A binder for this site on a Streptomyces carboxymuconolactone decarboxylase had to cover a largely nonpolar stretch of helices while accommodating scattered charges and the exposed backbone of an adjoining loop. Burying greasy surface generally favors association, but polar groups stripped of their water need new partners.

The target sequence was: MLSILAGGVTVPQDLSSRTAGAVALLKESPHTLDGFLKLSEIFESTTLDPHSRETVVLTVAARNQCHLCVDMHEAKFAALGPAPERARLDAVRRFTLQVLAASGAVSDAELEAFFAHGYTRQNALEVVLGIGTYTVSTFANRLTRAA

The starting minibinder, 72 residues long, was: MSKEEKIRELLQILVSPADQVFNAEVAYYRVERTSKSEKAKKDAKKLTDKIKKDLIKKERYTEKKLREVVSQ

Folding the sequences together gives this model.
Amino acid sequence: MLSILAGGVTVPQDLSSRTAGAVALLKESPHTLDGFLKLSEIFESTTLDPHSRETVVLTVAARNQCHLCVDMHEAKFAALGPAPERARLDAVRRFTLQVLAASGAVSDAELEAFFAHGYTRQNALEVVLGIGTYTVSTFANRLTRAA
Amino acid sequence: MSKEEKIRELLQILVSPADQVFNAEVAYYRVERTSKSEKAKKDAKKLTDKIKKDLIKKERYTEKKLREVVSQ
Repeated sequence: MLSILAGGVTVPQDLSSRTAGAVALLKESPHTLDGFLKLSEIFESTTLDPHSRETVVLTVAARNQCHLCVDMHEAKFAALGPAPERARLDAVRRFTLQVLAASGAVSDAELEAFFAHGYTRQNALEVVLGIGTYTVSTFANRLTRAA
Repeated sequence: MSKEEKIRELLQILVSPADQVFNAEVAYYRVERTSKSEKAKKDAKKLTDKIKKDLIKKERYTEKKLREVVSQ
């Protein structure tokens, strides 16, 4: 993930056209599009702060190699303004990868490491929600070649 | 204003057109799925295409400005 603070900002290109194309392909299944829209609305209402939410999404998008999703959400992350401590965001990124790698069966030590940065058990479940939500969109974009 | 602040402001401007295009596509999708009127579907498509064209133009301008700032 590139950041403005690291000085390696990649300027996103054609986000609107690429987004329109992805939606056009995804609506081939109205149920899949409707499901994603509902899940994303619910995820945006969670108790994770906005920077943490975008970090979860970026982690899933990068891991699932959805380049459109990475480009869009890097821009959204940067546009949120000053971020919390990097260690906190690194912790939620790491926890997200741990959940993905273990299919949810993270160790007690991994949970405690996540909590040590001020996250809650509720936040851990909200990471699961974000993983599910953005697996729908990232897998769909890869399947349809919209990525 | 710092280079980082300029970049952040331009990214905020850049994200808005893409979000609006997403919302316009979803709105068109809902008309397409629910309307029984072919005229309403055609009118919604024309409106969506115009909205997308205007937003893409704004996006291109903002991308150009952002590239100029980043390259400094």

All structures and outcomes were computed rather than measured, with each change judged by how a predictive model rated the interface.

The binder's first helix supplied most of the contact. Its V15, A18, F22 and Y29 lay against the target's helices, while its D19, E32 and R33 formed salt bridges with target K76, K27 and D34, respectively. The second helix followed the target from V11 to S16. Each mutant was compared with the baseline, the best design up to that point, and its changes were kept only if it did better.

The first mutant, E59→I in the binder's second helix, was predicted to bind far more weakly. The glutamate had hydrogen-bonded to both the side chain and the backbone of target S16, and with isoleucine the binder could not be placed reliably. A branched, greasy side chain may have been a poor match for this polar spot.

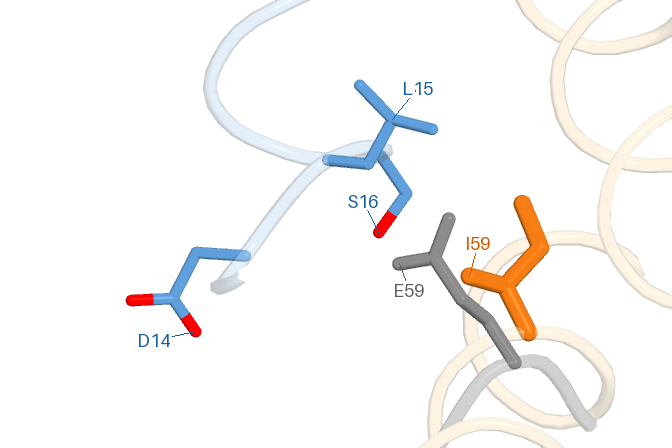
E59→I beside target D14, L15 and S16, with the old side chain gray, the new one orange and target residues blue. In every panel, a dashed line is a polar contact in that particular model; the text goes by what most predictions agree on, which may be fewer bonds.

One turn along, E63→S left predicted affinity about the same. The glutamate had touched target Q13 and bonded to the backbone of D14, but it also sat near that residue's negative charge. Serine only grazed target V11 and P12, while binder E59 picked up a bond to the D14 backbone. Lost contacts, new ones and relief from repulsion may have balanced out.

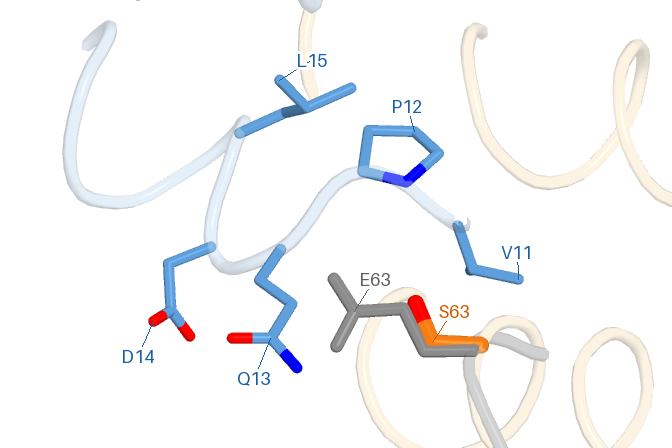
E63→S beside target residues V11 through L15.

With K52→I, also in the second helix, predicted affinity fell sharply. The lysine had only brushed target A20, and the mutant gave no dependable arrangement of the complex. So slight a contact did not explain the loss.

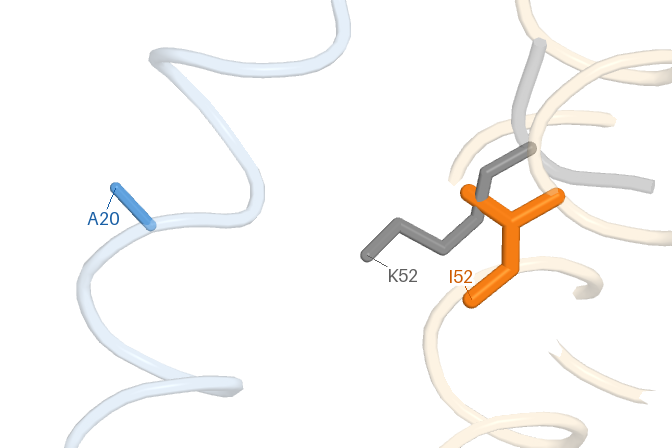
K52→I near target A20.

A18→S, in the first helix, was predicted to diminish binding. Alanine had nestled against target L15 and M72. Serine kept the L15 contact and a backbone hydrogen bond to target S16 but lost M72, suggesting that a hydroxyl was unwelcome between these nonpolar side chains.

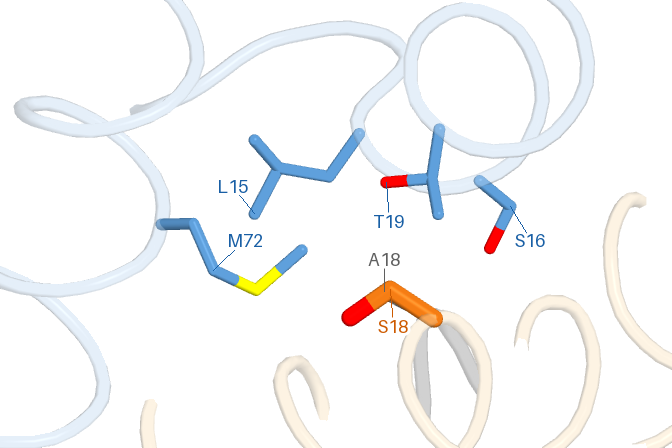
A18→S among target L15, S16, T19 and M72.

Predicted affinity fell with R33→N, near the end of the first helix. Arginine had rested on target P30 and paired with D34, whereas asparagine made no lasting contact. The shorter, neutral side chain probably lacked the reach to replace it.

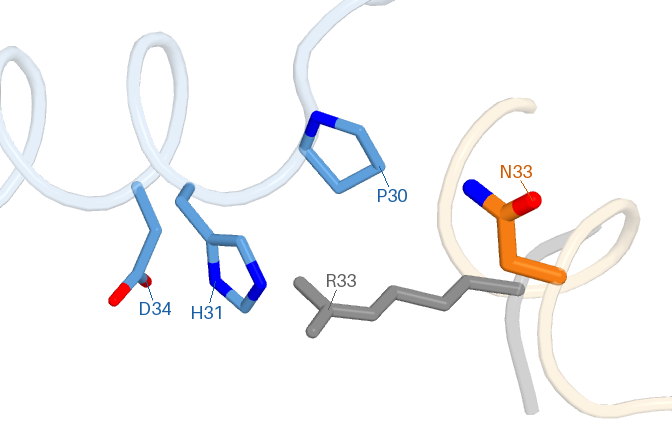
R33→N near target P30, H31 and D34.

The charge reversal E59→R was predicted to diminish binding severely. The glutamate's bonds to target S16 gave way to a complex too uncertain to interpret. Although target D14 offered an opposite charge nearby, arginine may have been too large for the space.

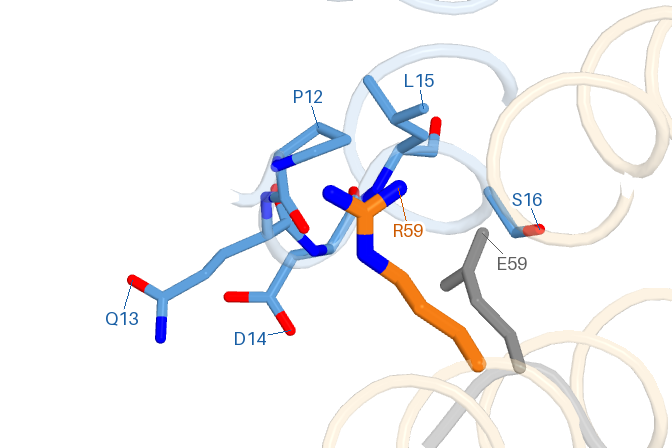
E59→R laid onto the earlier design's pose, beside target residues P12 through S16.

The E63→Y mutant was predicted to bind more weakly. Tyrosine spread over target V11, P12 and Q13, bonding to the backbone of P12 instead of D14, while distant binder R33 lost its contact with target P30. The ring may have shifted the whole binder, so that more local contact did not make a better fit.

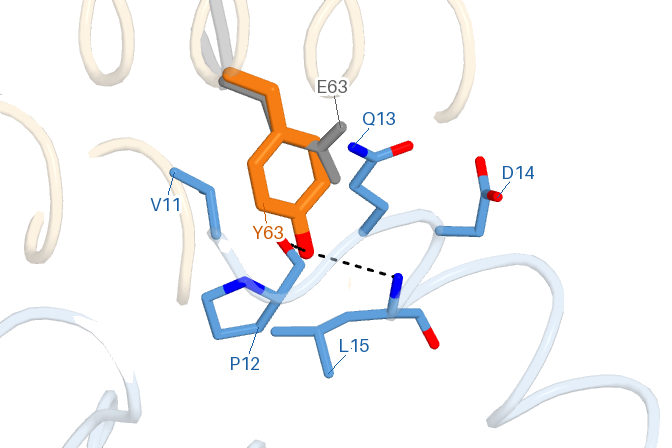
E63→Y alongside target residues V11 through L15.

P17→N, in the middle of the first helix, was predicted to boost binding greatly, and this mutant became the baseline. Both residues merely skimmed target S16. Elsewhere, binder R8 reached target A79 and binder E59 met target D14, while binder A18 lost its backbone bond to S16. Proline lacks the amide hydrogen that a helix uses for internal bonding, so replacing it plausibly let the helix sit better.

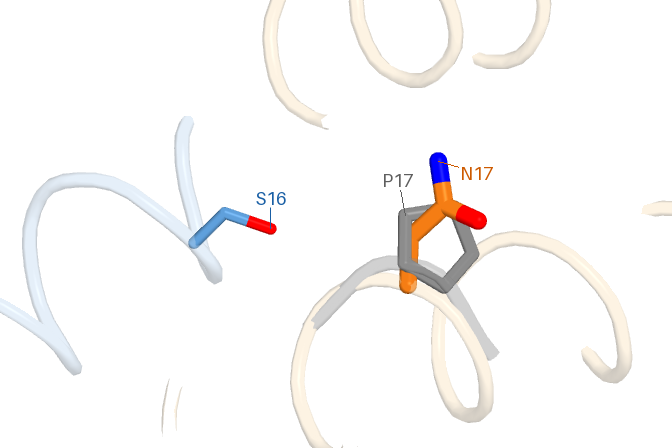
P17→N next to target S16.

On that background, R30→M in the first helix made predicted affinity fall steeply. Arginine had made only glancing contact with target L37, and the methionine mutant had no trustworthy placement. The contacts left this result unexplained.

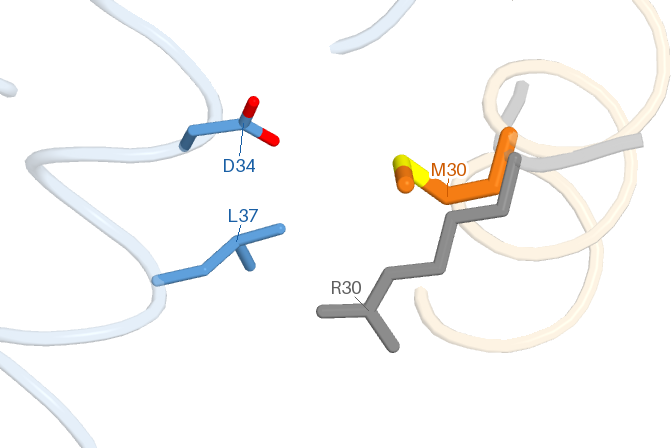
R30→M laid onto the earlier design's pose, near target D34 and L37.

With E59→D, predicted affinity rose, and the change joined N17 in the baseline. Aspartate kept the hydrogen bonds to target S16 but no longer pressed against the like-charged target D14. Binder A18 regained its backbone bond to S16, which binder I56 now also touched. Shortening the side chain probably eased crowding and repulsion.

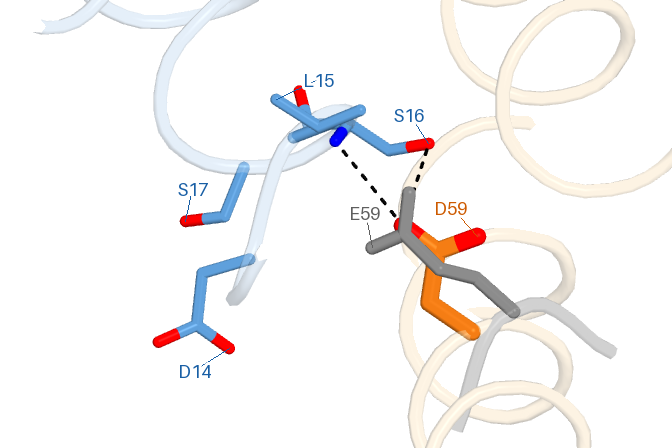
E59→D beside target D14, L15, S16 and S17.

L11→Y, early in the first helix, made little difference to predicted binding. Leucine had leaned on target P12; tyrosine instead reached target V9, A75, A78 and A79 and bonded to the backbone of T10. The wider footprint apparently just traded one adequate fit for another, and leucine stayed.

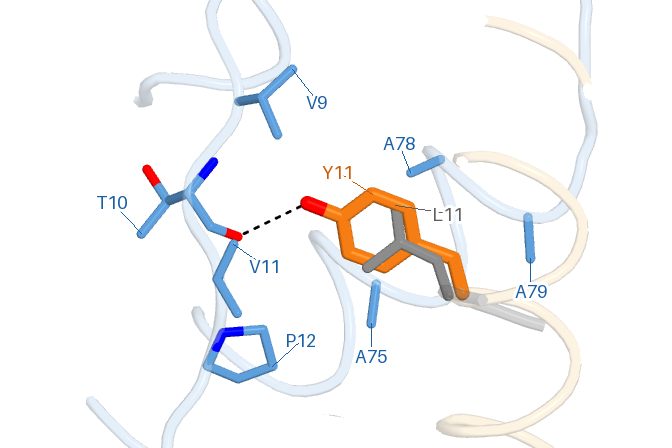
L11→Y among target V9 through P12, A75, A78 and A79.

E32→W, late in the same helix, was predicted to diminish binding. In this baseline the glutamate scarcely reached target K27, and tryptophan found no stable partner. Neighboring binder R33 also lost its salt bridge to target D34, so the large ring may have disturbed this charged edge without burying anything in return.

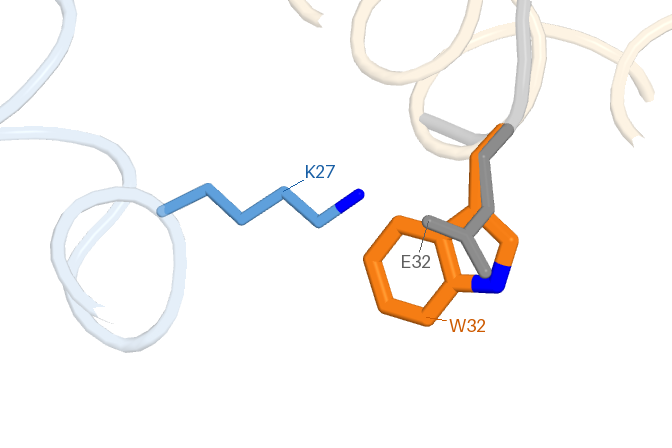
E32→W near target K27.

Predicted affinity held roughly steady with D59→A, so aspartate remained. Alanine gave up the hydrogen bonds to target S16, but binder R60 formed a salt bridge with target D14 and binder E63 bonded to the backbone of target L15. The S16 bonds thus seemed replaceable. Small size may have mattered more here, although isoleucine and arginine had been tried only before P17→N.

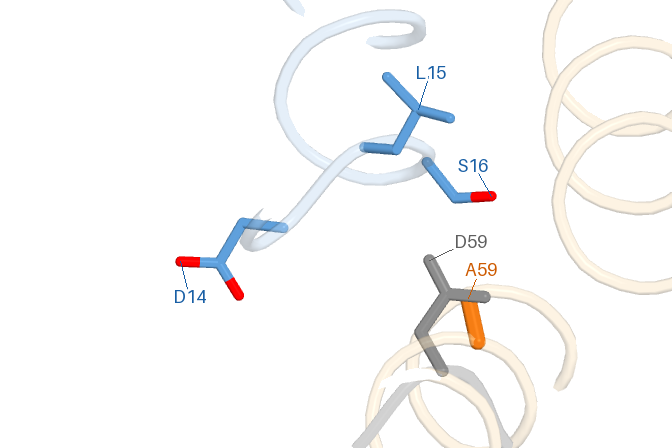
D59→A beside target D14, L15 and S16.

A mutant combining L55→Y and E63→Q in the second helix was predicted to bind more weakly. Tyrosine, like leucine, hardly met target S16. Glutamine preserved the contacts with target Q13 and the D14 backbone without the charge clash, but binder D59 now lay near D14's charge and lost its bond to the S16 side chain. That rearrangement may have been costly, though neither change could be blamed alone.

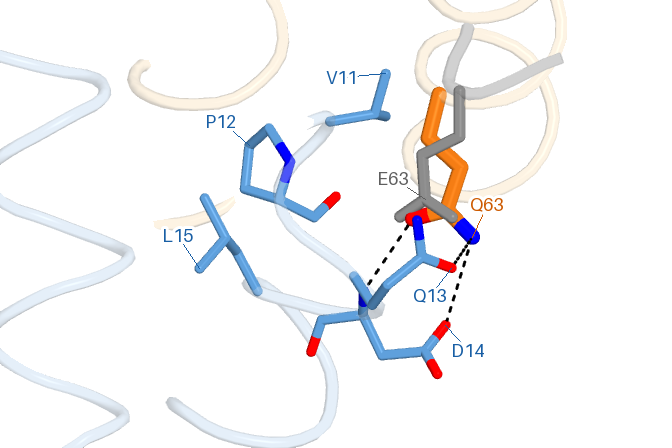
E63→Q beside target residues V11 through L15.

Together, K52→R and L55→A were predicted to boost binding, and both entered the baseline. Arginine lay against target A20, as lysine had by then, and alanine stayed at the fringe of target S16, while binder I56 lost its contact with S16. These contacts did not account for the gain, and the credit could not be divided between the changes.

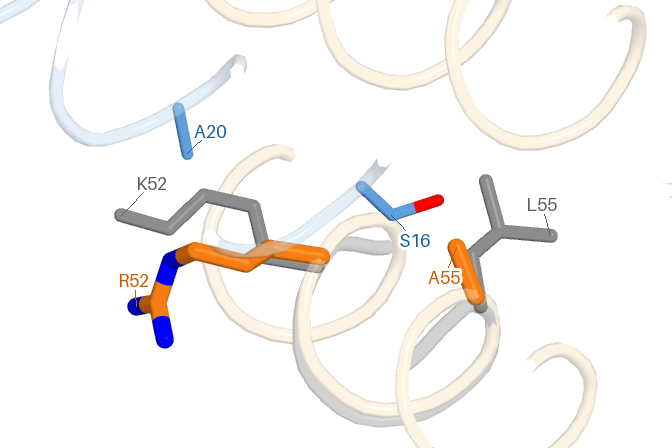
K52→R and L55→A near target S16 and A20.

Pairing Q12→E with Y29→T in the first helix left predicted affinity essentially unchanged, and neither was kept. Glutamate still touched target A79 but lost the bond to its backbone. Threonine retained target K27 and L33 while surrendering tyrosine's contacts and hydrogen bonds with P30 and D34. Binder F22 and V26 gained contacts with target F36 and L33, respectively, which may have compensated.

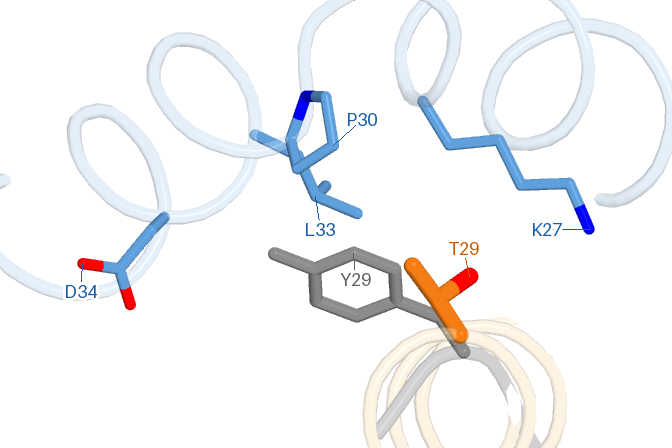
Y29→T among target K27, P30, L33 and D34.

The best design overall carried P17→N, K52→R, L55→A and E59→D, and was predicted to bind far more tightly than the start, with a confidently modelled interface.

Its sequence was: MSKEEKIRELLQILVSNADQVFNAEVAYYRVERTSKSEKAKKDAKKLTDKIRKDAIKKDRYTEKKLREVVSQ

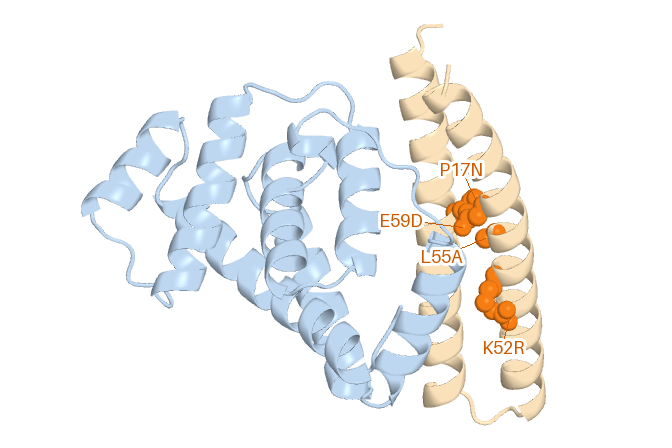
The whole final complex, with the target pale blue, the binder pale orange and the side chains that differ from the start as orange spheres.

For this target, the predictions favored a first helix with asparagine rather than proline at position 17 and a largely nonpolar face. Binder V15, A18, V21, F22 and V26 carried that face, with D19 pairing with target K76. Of these, only position 18 was varied, and alanine was preferred to serine. Along the target's loop and S16, the predictions favored a small residue at binder position 59, either aspartate or alanine, and glutamate or serine over tyrosine at 63. Position 11 accepted leucine or tyrosine, and the hydrogen bonds from positions 12 and 29 appeared dispensable when both were changed together.

At the margins, the predictions favored long, charged binder side chains: arginine at 30 and 33, glutamate at 32, and lysine or arginine at 52, the latter alongside alanine at 55. The changes to avoid were isoleucine or arginine at 59, tyrosine at 55 combined with glutamine at 63, and hydrophobic replacements for the charges at 30, 32 and 52, even where those residues seemed to make almost no contact.